Scientist: The target is a lipoyl-binding domain-containing protein from Spirochaetia: MAREIPLMVPDIGDAEKIEVVGWNVEEGTQVDESQELCELVTDKAAFPLESPEKGVLKTILKKSGESVNVGDTLAILETP

The starting antibody Fv, numbered sequentially along each chain, is: VH: QITLKESGPTLVKPTQTLTLTCTFSGFPNGKFFGAISWIRQPPGKALEWLASILSNGRKIYNPSLKSRLTVTKDTSKNQVVLTMTNMDPVDTATYYCARQTGTYLNYWGQGTLVTVSS VL: DIQMTQSPSSLSTSVGDRVTITCRASQDIDDDLAWYQQKPGKAPKLLIYDASTLQSGVASRFSGSGSGTDFTFTISSLQPEDVATYFCQQSDEFRLTFGQGTKLEIK

All structures and binding changes here are computed predictions, not laboratory measurements.

The first mutant has tyrosine in place of light Glu93, which only grazes target Asp43 and Lys44. How does it fare?

Colleague: It ranks better and becomes the working design. The tyrosine packs against both residues, although heavy Leu54 loses its contact with target Ala46. The ring probably offers a broader surface to this loop.

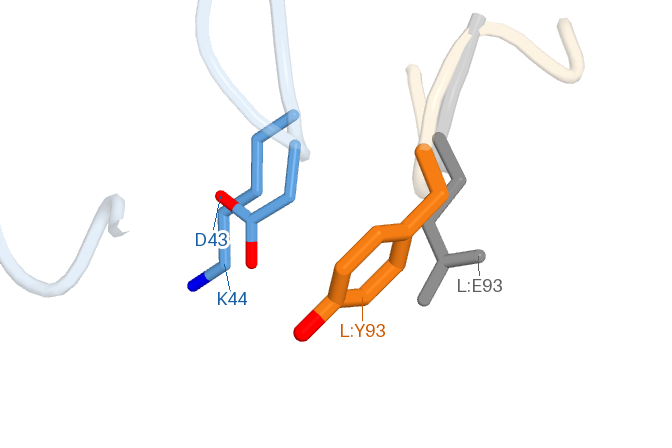
Tyrosine (orange) in place of light Glu93 (gray), with target Asp43 and Lys44 in blue. In every panel, a dashed line is a polar contact in that particular model; the text counts only contacts that most of the models share.

Scientist: What about tyrosine in place of light Phe94, which rests against target Lys44, Ala45 and Ala46?

Colleague: The mutation is predicted to be harmless but no gain, so phenylalanine stays. Tyrosine still packs against target Lys44 and Ala45, and hydrogen-bonds to the backbone of Thr42, Ala45 and Ala46. Those bonds may only repay the cost of stripping water from its hydroxyl.

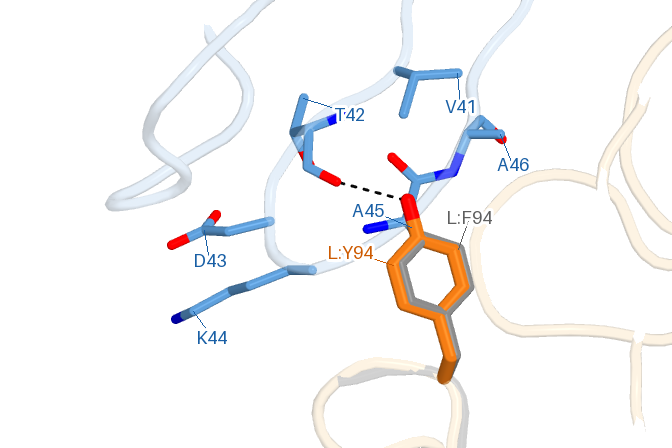
Tyrosine in place of light Phe94, with target Val41 through Ala46.

Scientist: And serine in place of that same light Phe94?

Colleague: That ranks far worse and is dropped. The complex has no reliable predicted arrangement, so new contacts are unknown. Since tyrosine is tolerated, losing the ring is the likely problem.

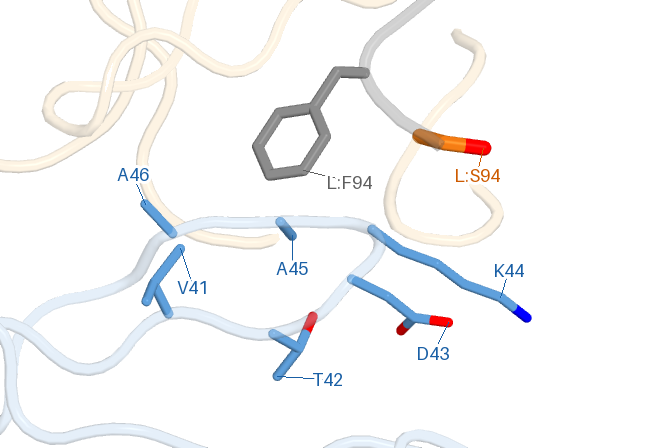
Serine in place of light Phe94, with target Val41 through Ala46.

Scientist: Heavy Asn29 hydrogen-bonds to the backbone of target Asn24. What does lysine do in its place?

Colleague: The ranking hardly moves, and asparagine stays. Lysine finds no lasting contact, suggesting that the hydrogen bond contributes little.

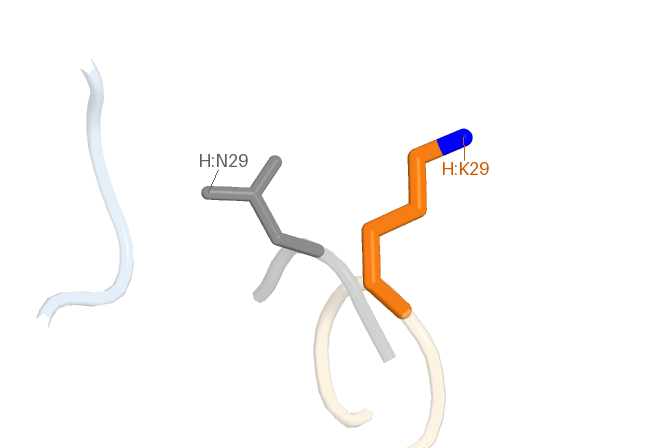
Lysine in place of heavy Asn29, with the old binder overlaid on the new pose and no target residue near enough to draw.

Scientist: How about leucine in place of heavy Arg58, which just brushes target Thr42 and Asp43?

Colleague: This mutant is expected to be a much weaker binder, so arginine remains. No trustworthy pose emerges, and such light contacts don't explain so large a drop. Arginine's positive charge may help at a distance on this acidic target.

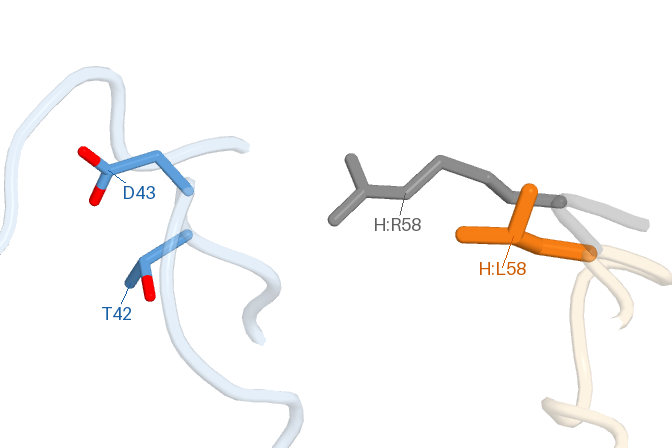
Leucine in place of heavy Arg58, with target Thr42 and Asp43.

Scientist: Heavy Ala35 has no consistent contact with the target. What happens with valine in its place?

Colleague: It ranks far higher, and valine joins the working design. It only skims target Glu39 and Ala46, while heavy Phe33 stops packing against target Cys38, so the contacts don't account for the gain. Perhaps the branched side chain steadies the first heavy-chain binding loop.

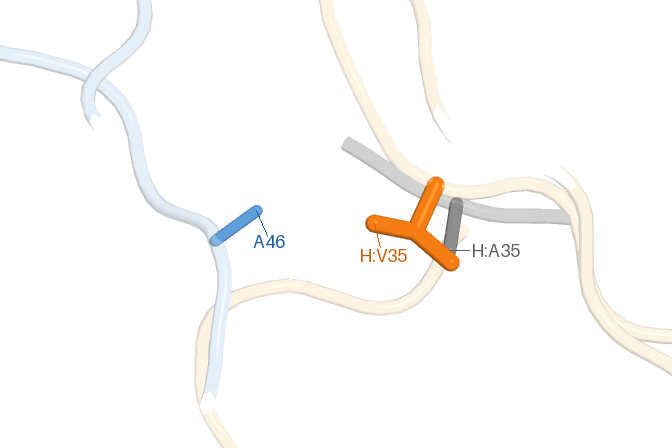
Valine in place of heavy Ala35, with target Ala46.

Scientist: Light Tyr93 lies against target Asp43 and Lys44. What about isoleucine in its place?

Colleague: That ranks lower, so tyrosine is kept. Isoleucine scarcely reaches those residues, and new packing between heavy Asn56 and target Val21 doesn't compensate. Hydrophobicity alone seems insufficient here.

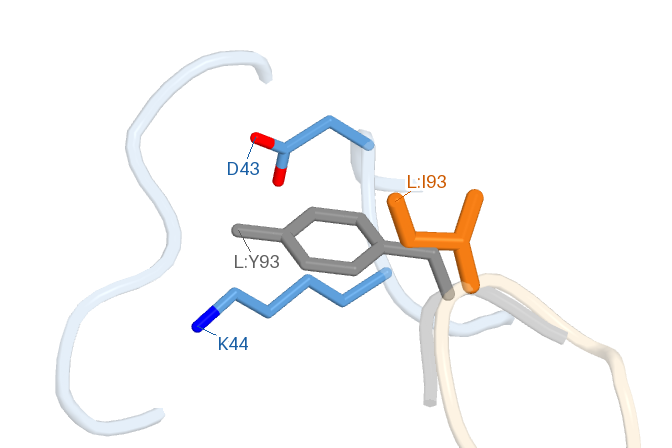
Isoleucine in place of light Tyr93, with target Asp43 and Lys44.

Scientist: In the working design, heavy Asn29 now only grazes target Asn24, Val25 and Gln35. How does lysine fare in its place this time?

Colleague: Again it is predicted to be tolerated without benefit, and it isn't adopted. Lysine settles on no target residue, which fits a peripheral position.

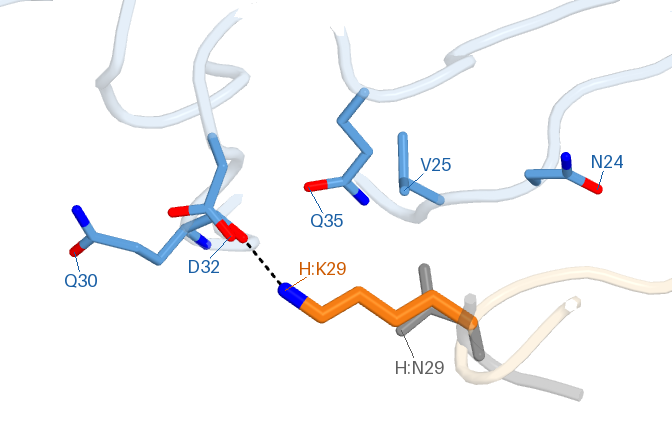
Lysine in place of heavy Asn29, with target residues including Asn24, Val25 and Gln35.

Scientist: The backbone of heavy Gly34 hydrogen-bonds to target Glu39. What comes of tyrosine in place of this glycine?

Colleague: It is predicted to be damaging, and glycine stays. The bond disappears and tyrosine only brushes target Glu39. Elsewhere, heavy Ser55 gains packing with target Val21 and light Phe94 with target Asp43, while heavy Asn56 hydrogen-bonds to target Glu19. The added bulk may shift the antibody into a poorer fit.

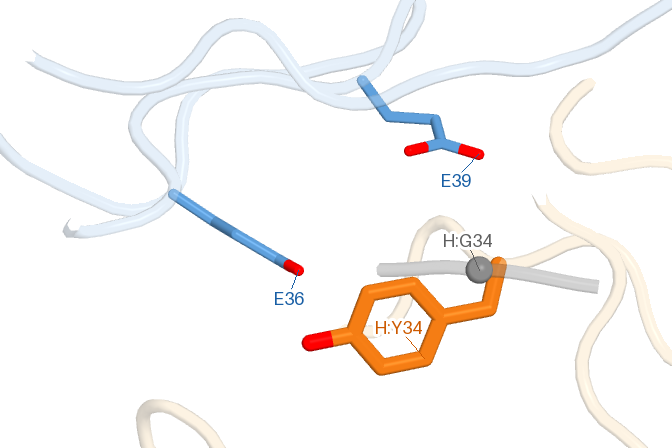
Tyrosine in place of heavy Gly34, with target Glu36 and Glu39.

Scientist: What about asparagine in place of light Tyr93, the ring against target Asp43 and Lys44?

Colleague: The mutant ranks worse and is set aside. Asparagine makes only glancing contact there, though heavy Phe33 regains its packing with target Cys38. A small polar side chain apparently can't cover the loop as the ring does.

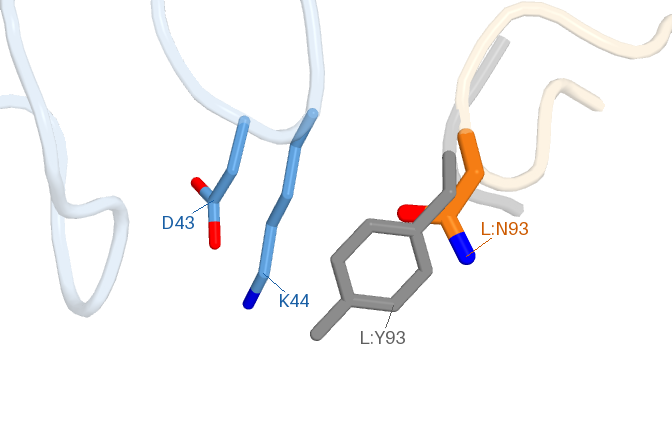
Asparagine in place of light Tyr93, with target Asp43 and Lys44.

Scientist: And glutamate in place of light Tyr93, restoring the starting residue beside that loop?

Colleague: A weaker binder is expected, so tyrosine remains. Contact with target Asp43 and Lys44 turns faint again. Repulsion from Asp43 could contribute, but neutral isoleucine and asparagine also rank lower, making lost packing the likelier common cause.

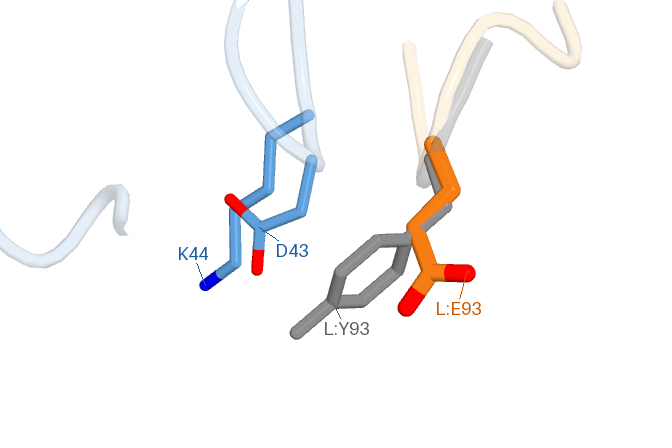
Glutamate in place of light Tyr93, with target Asp43 and Lys44.

Scientist: Heavy Phe33 sits against target Gly22, Trp23, Asn24 and Glu39. What does lysine do in its place?

Colleague: It is predicted to be very harmful, and phenylalanine is retained. Lysine keeps only the packing with target Gly22 and forms no salt bridge to Glu39. A flexible, charged chain probably can't replace a flat ring across these strands.

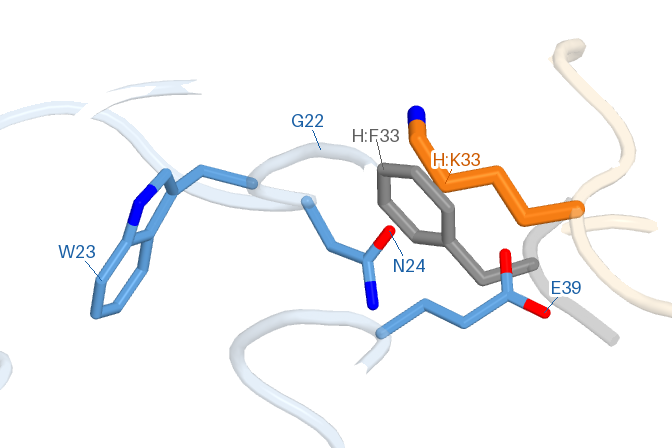
Lysine in place of heavy Phe33, with target Gly22, Trp23, Asn24 and Glu39.

Scientist: How about lysine in place of heavy Gly34, whose backbone bonds to target Glu39?

Colleague: That ranks lower, leaving the working design unchanged. Lysine forms a salt bridge with target Glu36, and heavy Ser55 gains packing with target Val21 and Glu39, but the backbone bond is lost. As with tyrosine, a large side chain may prevent the close approach that glycine allows.

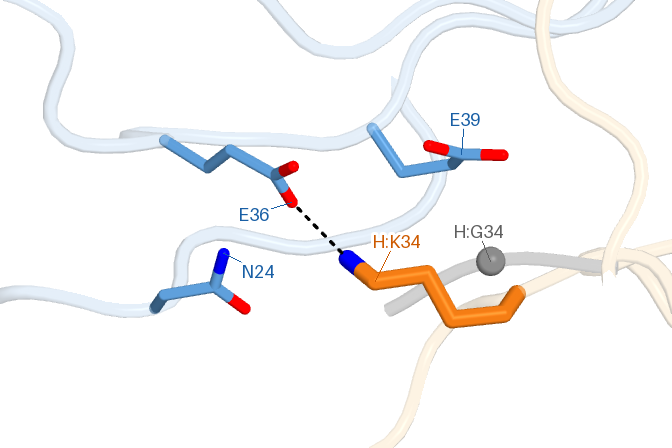
Lysine in place of heavy Gly34, with target Asn24, Glu36 and Glu39.

Scientist: Heavy Phe32 makes slight contact with target Asn24. What happens with tyrosine in its place?

Colleague: The mutation is predicted to be advantageous and enters the working design. Tyrosine packs along target Val21, Gly22, Trp23 and Asn24. Its hydroxyl has no identified hydrogen bond to the target, so it may help by favoring a different ring position.

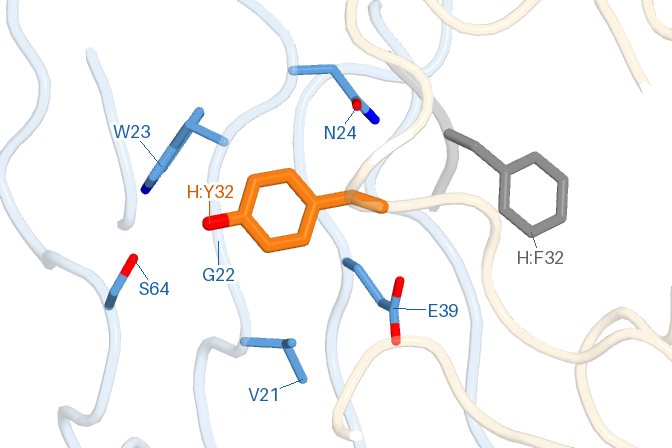
Tyrosine in place of heavy Phe32, with target Val21 through Asn24, Glu39 and Ser64.

Scientist: And histidine in place of heavy Asn29, which now skims target Trp23 and Asn24?

Colleague: It ranks about the same, so asparagine stays. Like lysine, histidine makes no persistent contact, again suggesting that little depends on this position.

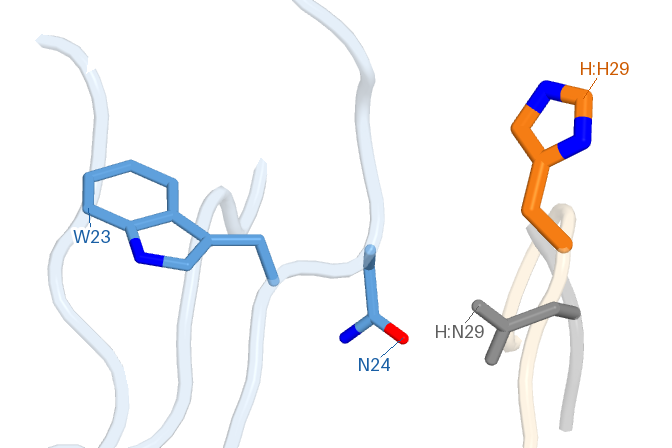
Histidine in place of heavy Asn29, with target Trp23 and Asn24.

Scientist: Which design ranks highest overall?

Colleague: The one with tyrosine in place of light Glu93, valine in place of heavy Ala35 and tyrosine in place of heavy Phe32. It ranks far better than the start, with a confidently predicted interface. Its sequence is: VH: QITLKESGPTLVKPTQTLTLTCTFSGFPNGKYFGVISWIRQPPGKALEWLASILSNGRKIYNPSLKSRLTVTKDTSKNQVVLTMTNMDPVDTATYYCARQTGTYLNYWGQGTLVTVSS VL: DIQMTQSPSSLSTSVGDRVTITCRASQDIDDDLAWYQQKPGKAPKLLIYDASTLQSGVASRFSGSGSGTDFTFTISSLQPEDVATYFCQQSDYFRLTFGQGTKLEIK

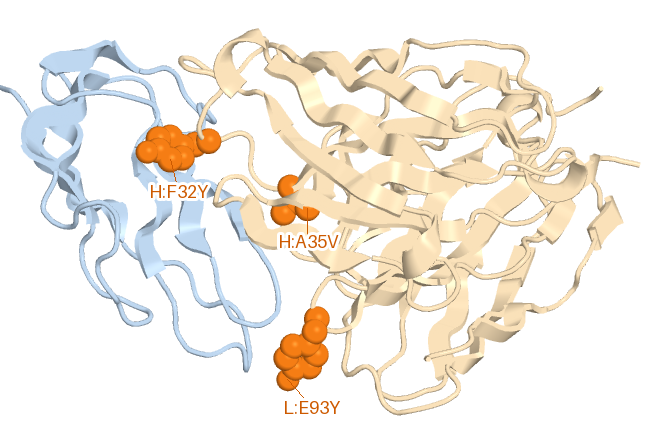
The final complex, with the target pale blue, the binder pale orange and side chains that differ from the start as orange spheres.

Scientist: So what does this target want from a binder?

Colleague: The predictions favor aromatic rings on two patches. Light Tyr93 and Phe94 cover the target loop from Asp43 to Ala45, with tyrosine also tolerated at light 94. Heavy Tyr32 covers target Val21 through Asn24. They also favor valine at heavy 35 and keeping heavy Phe33 and Arg58, though none of these is among the final design's main contacts.

Heavy Gly34 and Ser55 hydrogen-bond to target Glu39. Heavy Arg99 forms a salt bridge with target Glu36, heavy Thr101 rests on target Pro48, and heavy Gly102 pairs backbones with target Ala46. Of these, only Gly34 is probed by mutation.

The predictions argue against replacing the rings at light 93, light 94 or heavy 33 with nonaromatic side chains, putting leucine at heavy 58, or adding bulk at heavy 34, even to gain a salt bridge.